The starting design is an 81-residue minibinder whose first helix lies across a sheet of the target, lipoprotein LpqN from Micrococcales. Its second helix rests against a target helix, and its N-terminal loop runs beside a target loop.

Target: MTTYTYPGPDFPGPPSVELTAEDGWQPRHGLGPAMTMERSDDGGAKLEVVVTRLRDWETLDEAAMKIAGALEKLPGYRELVRDADPVSGFDGFRLEAQVRNPAGGGAFLQLIRYALVQQRAGVRDLVQLMGSCTAAQATLVAPEIRAMQDSVVLLAAD

Starting design: GRRGRDFYSLPLFHFLMVQFRMHAELGNEEVAEVVAELLAELAAEVRAAADDDPDDEDARELLRAVREGLDDVRDFLRRQR

The predicted pose of the binder on its target:
Amino acid sequence: MTTYTYPGPDFPGPPSVELTAEDGWQPRHGLGPAMTMERSDDGGAKLEVVVTRLRDWETLDEAAMKIAGALEKLPGYRELVRDADPVSGFDGFRLEAQVRNPAGGGAFLQLIRYALVQQRAGVRDLVQLMGSCTAAQATLVAPEIRAMQDSVVLLAAD
Amino acid sequence: GRRGRDFYSLPLFHFLMVQFRMHAELGNEEVAEVVAELLAELAAEVRAAADDDPDDEDARELLRAVREGLDDVRDFLRRQR
Repeated sequence: MTTYTYPGPDFPGPPSVELTAEDGWQPRHGLGPAMTMERSDDGGAKLEVVVTRLRDWETLDEAAMKIAGALEKLPGYRELVRDADPVSGFDGFRLEAQVRNPAGGGAFLQLIRYALVQQRAGVRDLVQLMGSCTAAQATLVAPEIRAMQDSVVLLAAD
Repeated sequence: GRRGRDFYSLPLFHFLMVQFRMHAELGNEEVAEVVAELLAELAAEVRAAADDDPDDEDARELLRAVREGLDDVRDFLRRQR
């Protein structure tokens, strides 16, 4: 008989995620994201953090390509940045794009980072950092979102 | 039995759910509807994978999650007036 634990060496817990936000950003709680930050002065600027435990066949590159492919189908898509860029020292990708509301409501900036966290027992967790703001507010707000993304510290579970 | 590895992805599902909620809350109805269509396409792909290999527990688990997500999407769209 063998005893197993969660969290434990054979079943690691999720990675810890730490970020730093400027004044004006508030935490919010939802059922899906691990973290949601909303800007209190704007009804649309957010940063959401999602952690997904990958299955054996899923890879960072494949996830990034599928997400980019989905974004490319959105109305008025215009890619601004797409490159490999580590997050907290982990392999990662960056995707920044603009999407438009065809009804004339304006454009939105999508600021996305992904990181692959290698865990014990061959477990891999994908962390998505999904930011958005309107194009109208982007001059002020996009740098704040990027600063939060740049501030992220990811730690594999013990 | 990994039919559908090219058609479904848990990270994509999570991404699409966040995208739907975000655009729906911002009143970007046409964008939110496109995202809902992408979620429905993902659900169909996962359903096909689960049907093709009944022993694929990963496909069945993902199908359950995607169905729950689509129910939430449909409930939200029903409230739009």

Binder P11 and F15 sit among hydrophobic side chains between the target's sheet and helix, while H14, Q19 and E25 make polar contacts with the sheet. All structures and changes in binding here are predicted, not measured. Each candidate carries replacements in the binder and is compared with the parent sequence, the best design up to that point.

Our calculations indicate that F7V+L26R+L38E+E41P disfavors complex formation. R26 adds hydrogen bonds to target S132 and the G44 backbone, while E38 forms a salt bridge with target K73 but gives up leucine's contact with A70. V7 and P41 make no lasting contact. Proline inside the second helix may distort it, though no single replacement can be blamed.

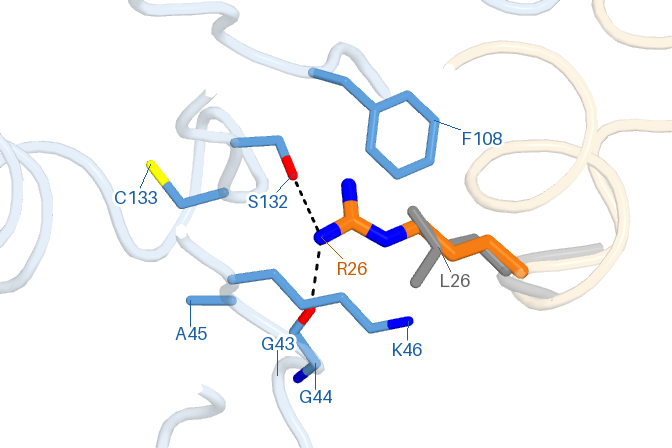
L26R near target G44, F108 and S132, with the old side chain gray, the new one orange and target residues blue. These views use one predicted model apiece and draw its polar contacts as dashes; the text follows the consensus of the predictions, so the two can differ.

With E25W, affinity for the target will probably increase. The glutamate's salt bridge to target K46 disappears, and the tryptophan only grazes G44, which hardly explains the gain. Small adjustments elsewhere may contribute: binder Y8 now hydrogen-bonds to target R55, and binder H23 meets target F108. E25W is carried forward.

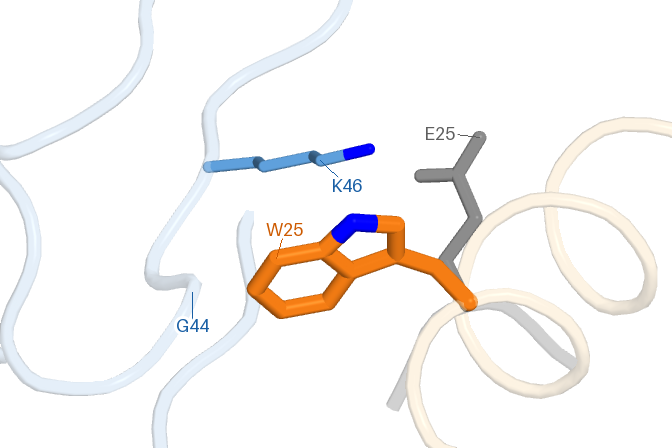
E25W beside target G44 and K46.

The binder with Y8F+P11Y+N28S+L70N should bind much less avidly than the parent sequence. F8 lacks the hydroxyl that bonded to target R55 and also leaves W57. Y11 reaches further, to target E58, K66 and I67, but binder V-shaped fit is not assured by extra contact: binder L10 loses its backbone bond to target E58, suggesting that the ring crowds its site. S28 still touches target P102, and N70 is away from the interface. Their separate effects are unknown.

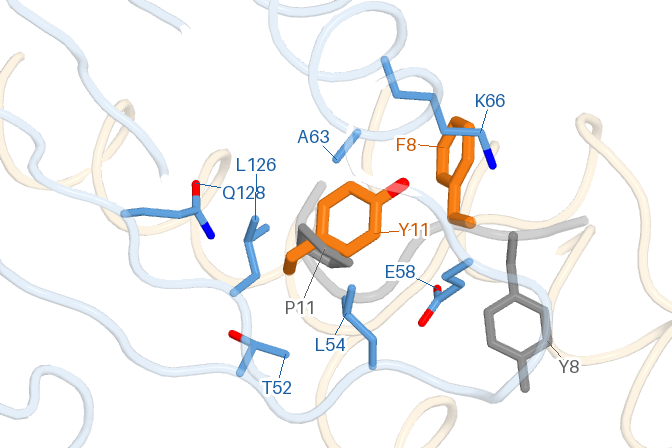
P11Y and Y8F with target T52, L54, E58, A63, K66 and L126.

By our calculations, F15H disfavors complex formation. The phenylalanine fills a pocket lined by target I67, A70, L71, I112 and M130. Histidine gains a hydrogen bond to Q128 but no longer reaches A70 or L71. A smaller, polar ring is probably a poor exchange in such greasy surroundings.

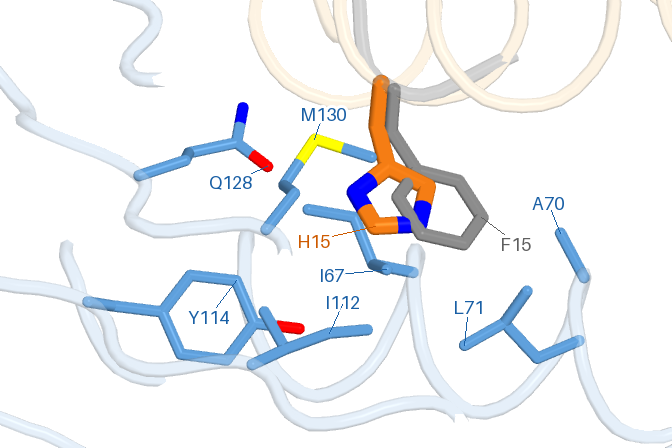
F15H among target I67, A70, L71, I112, Q128 and M130.

In the event of M22Q+L26Q, affinity will probably stay put. Where methionine lay against target S132, Q22 hydrogen-bonds to S132, E48 and the M130 backbone. Q26 keeps leucine's contact with target F108. The new bonds may only repay the cost of taking polar groups out of water, or the replacements may offset each other. Neither is kept.

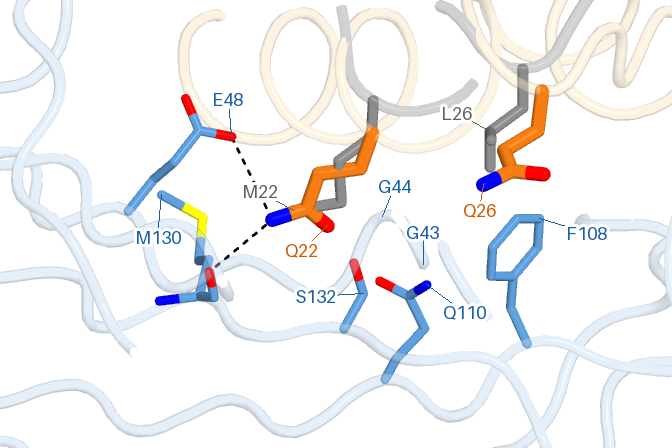
M22Q and L26Q near target E48, F108, M130 and S132.

The binder with H14N should bind less avidly than the parent sequence. Asparagine preserves the hydrogen bond to target T52 and the contact with V50, but loses histidine's close fit against T52. The ring seems to matter for the surface it covers as well as the bond it makes.

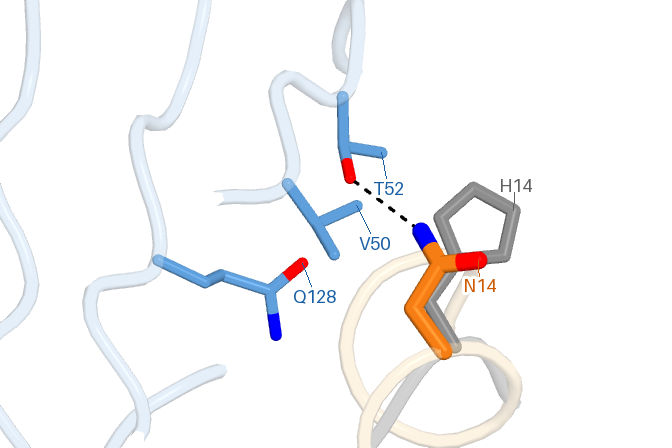
H14N beside target V50 and T52.

Our calculations indicate that D6Y+H14Y+H23F+A59K strongly disfavors complex formation. No reliable bound arrangement emerges, so the new contacts are unknown. In the parent sequence, H14 sits on target V50 and T52 and H23 touches F108, while D6 and A59 are peripheral. Tyrosine may be too long for position 14, but that is not tested separately.

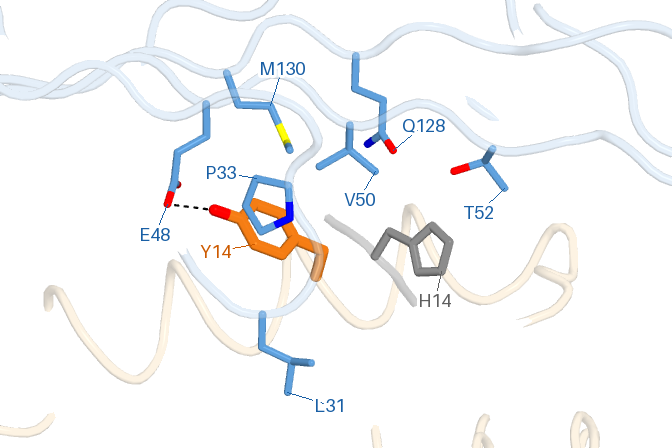
H14Y with target P33, E48, V50 and T52.

With N28D+L38Y+D56S+D58E, affinity will probably fall sharply. This candidate also cannot be placed on the target with confidence. It removes binder D56's salt bridge to target R55, puts a charge where N28 met target P102, and enlarges L38, which lay against target A70 and K73. Binder D58 had only brushed R55. The cause remains unresolved.

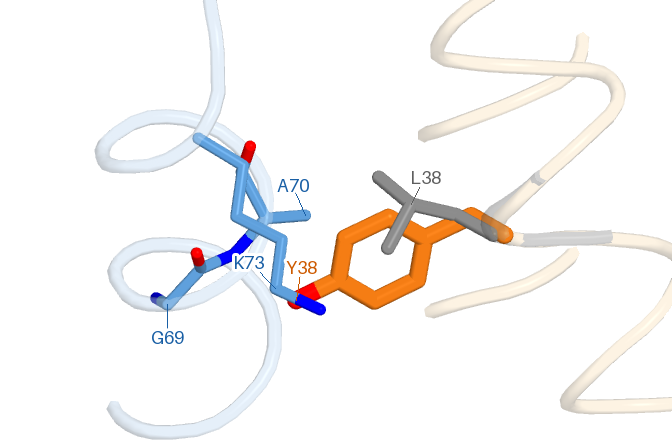
L38Y facing target G69, A70 and K73.

The binder with L10V+P11A should bind more avidly than the parent sequence. V10 keeps the contact with target T52 and the backbone bond to E58, and also reaches R55. A11 gives up proline's contacts with target T52, L54, A63 and L126 but retains the backbone bond to Q128. Binder S9 now hydrogen-bonds to target E58. Smaller side chains may let the start of the helix settle better, though neither replacement is tested alone. Both are carried forward.

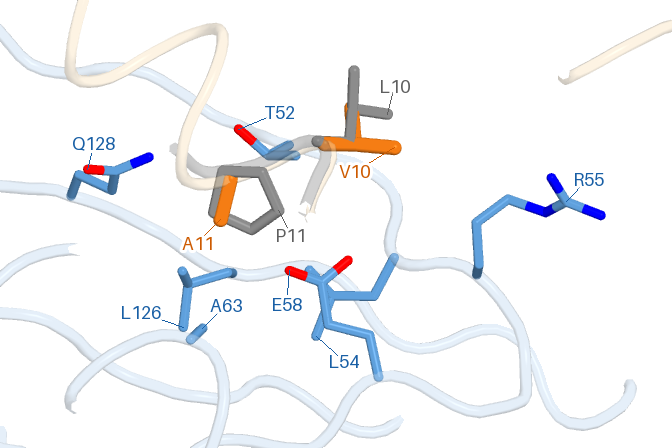
P11A and L10V near target T52, L54, R55, E58 and Q128.

Calculation suggests that M22Q, this time alone, disfavors complex formation. Glutamine again bonds to target E48, S132 and the M130 backbone, replacing methionine's contacts with F108 and S132. Those bonds apparently do not repay the loss of a nonpolar side chain. L26Q may have compensated in the earlier pair, although the parent sequence was different then.

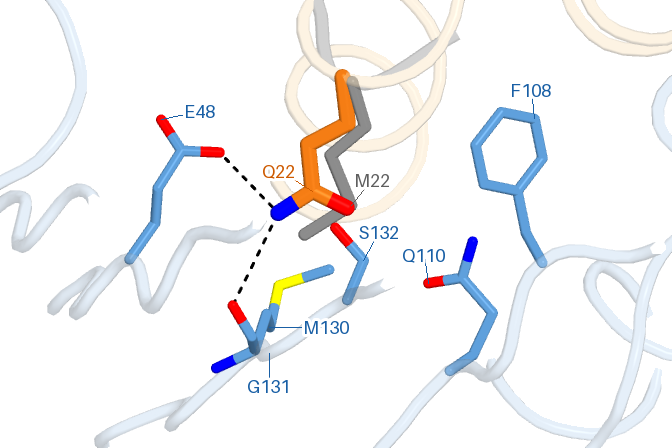
M22Q among target E48, F108, M130 and S132.

In the event of F7G, affinity will probably hold steady. The phenylalanine only skims target W57 and K66, so little is lost with its ring, and glycine makes a backbone hydrogen bond to K66. The parent sequence is unchanged.

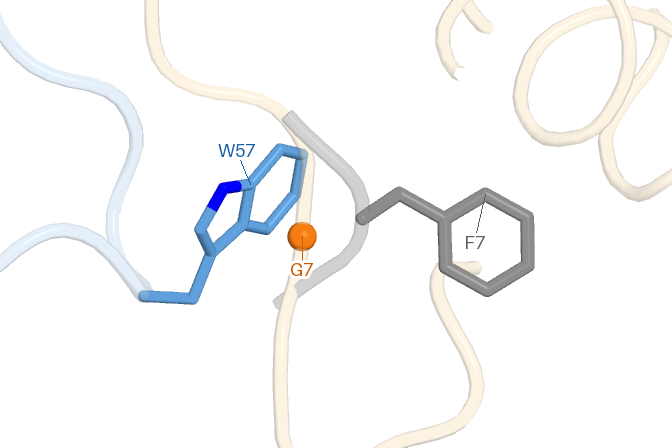
F7G near target W57.

The binder with F15Y+E30L should bind far less avidly than the parent sequence. No trustworthy complex is obtained. Y15 would push a hydroxyl into the hydrophobic pocket around target I67, L71 and I112, while L30 cannot form the glutamate's salt bridge with target R100. Either could be costly, and the first would fit the result with histidine at position 15.

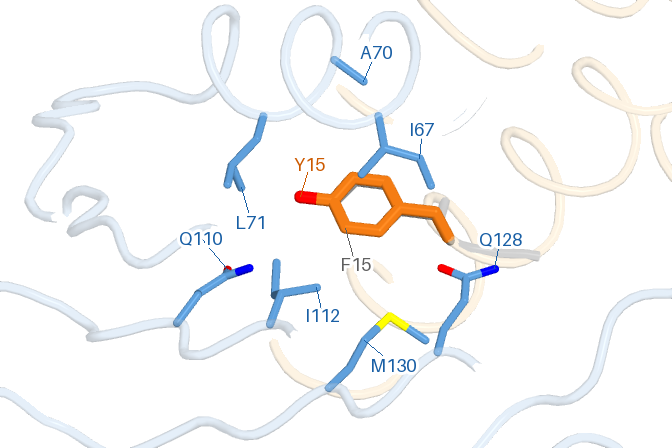
F15Y laid onto the earlier design's pose, among target I67, L71, I112 and M130.

Our calculations indicate that A50V is neutral toward complex formation. This position in the binder's second helix makes no sustained contact with the target as either alanine or valine, which probably explains the indifference. It is not retained.

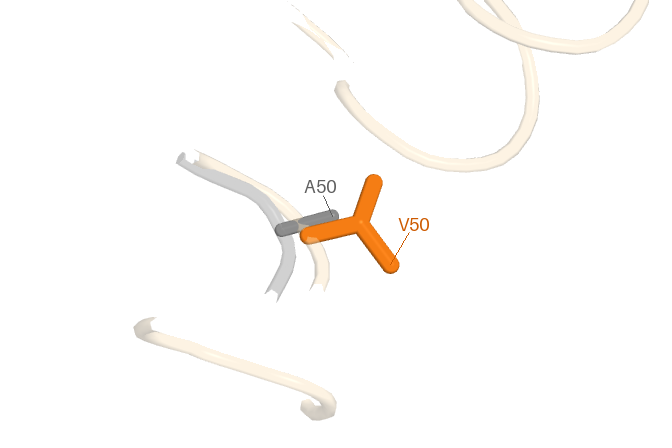
A50V, with no target residue close enough to be drawn.

With R5P+G69R, affinity will probably stay about the same. P5 settles against target W57 and E62, where arginine had no stable contact, and position 69 stays off the interface. Meanwhile, binder A11 and H14 lose their hydrogen bonds to target Q128 and T52, respectively. Gains and losses may cancel, and the parent sequence stands.

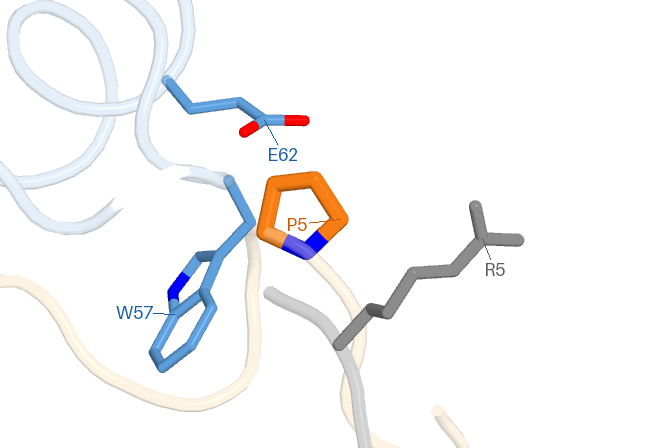
R5P near target W57 and E62, with the old binder laid onto the new pose.

The binder with F7G+L26Q+V31A+D58E should bind more avidly than the parent sequence. Q26 stays against target F108 and adds a hydrogen bond to S132. Binder E58, longer than aspartate, forms a salt bridge with target R55. G7 bonds to target K66 through its backbone, while A31 largely withdraws from target L74 and P75. Binder M22 and W25 also come to rest on target K46. Since F7G alone was neutral, the new polar contacts at 26 and 58 are plausible contributors, but neither is isolated. The whole set is carried forward.

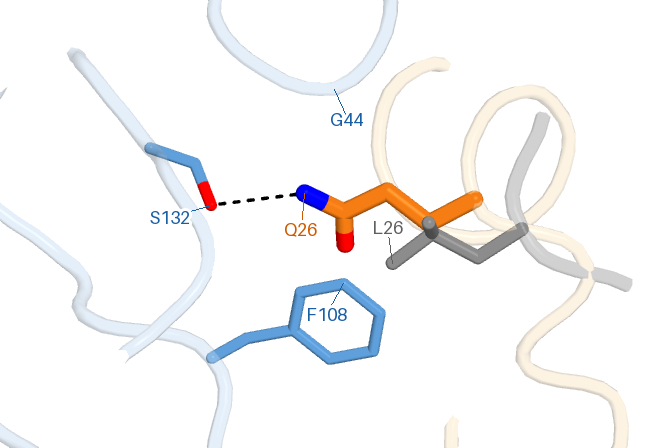
L26Q beside target G44, F108 and S132.

Our calculations indicate that S9T strongly disfavors complex formation. Serine hydrogen-bonds to target E58, whereas threonine holds no contact and the binder shifts position. Binder G7 loses its bond to target K66, binder Y8 lets go of target R55, and binder D6 approaches the like-charged target E58. The added methyl group probably does not fit the loop's bound geometry. The replacement is dropped.

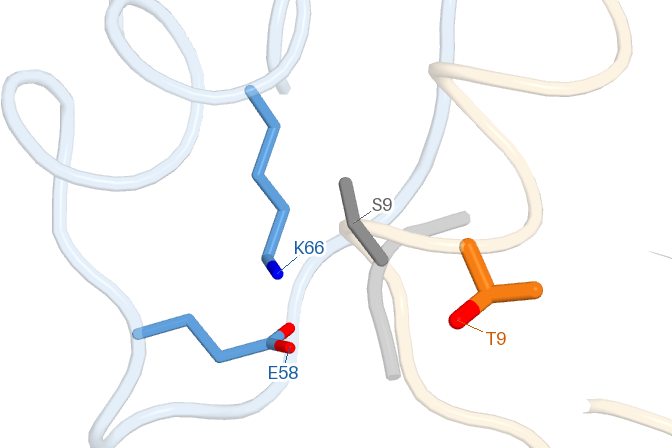
S9T near target E58 and K66.

The best design overall carries F7G+L10V+P11A+E25W+L26Q+V31A+D58E. It is predicted to bind far better than the starting design, and its interface is modelled with confidence.

Final design: GRRGRDGYSVALFHFLMVQFRMHAWQGNEEAAEVVAELLAELAAEVRAAADDDPDDEEARELLRAVREGLDDVRDFLRRQR

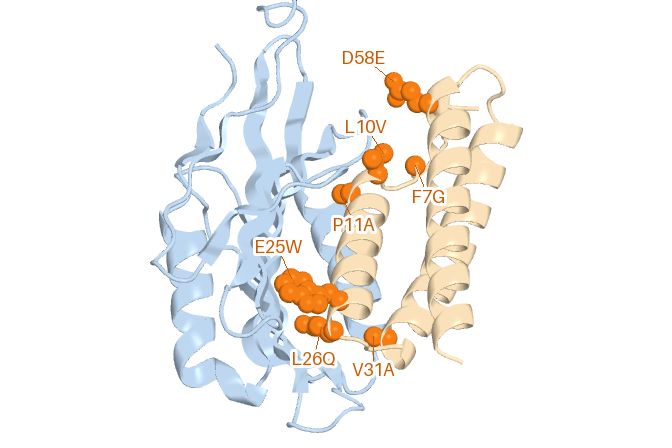
The whole final complex, with the target pale blue, the binder pale orange and side chains that differ from the start as orange spheres.

For this target, the predictions favor a first helix that places phenylalanine at binder position 15 in the pocket of target I67, A70, L71, I112 and M130. They prefer histidine to asparagine at 14, against target V50 and T52, and methionine to glutamine at 22, near target S132. At the start of that helix they favor serine at 9, bonded to target E58, followed by compact valine and alanine at 10 and 11. At its far end, tryptophan does better than glutamate at 25, finally lying on target E38 and K46.

Around this core, the best model uses polar side chains, though their individual worth is untested. Binder Q19 and Q26 bond to target Q110 and S132, binder R21 pairs with target E48, binder E30 pairs with target R100, and binder Y8, D56 and E58 engage target R55. Binder V34 and L38 supply nonpolar contact along the target helix.

The predictions argue against branching at binder position 9, a polar ring at 15, and trading a snug fit for extra hydrogen bonds at 22. Tyrosine at 11, 14 or 38 and proline at 41 are also suspect, though they appear only in combination with other replacements.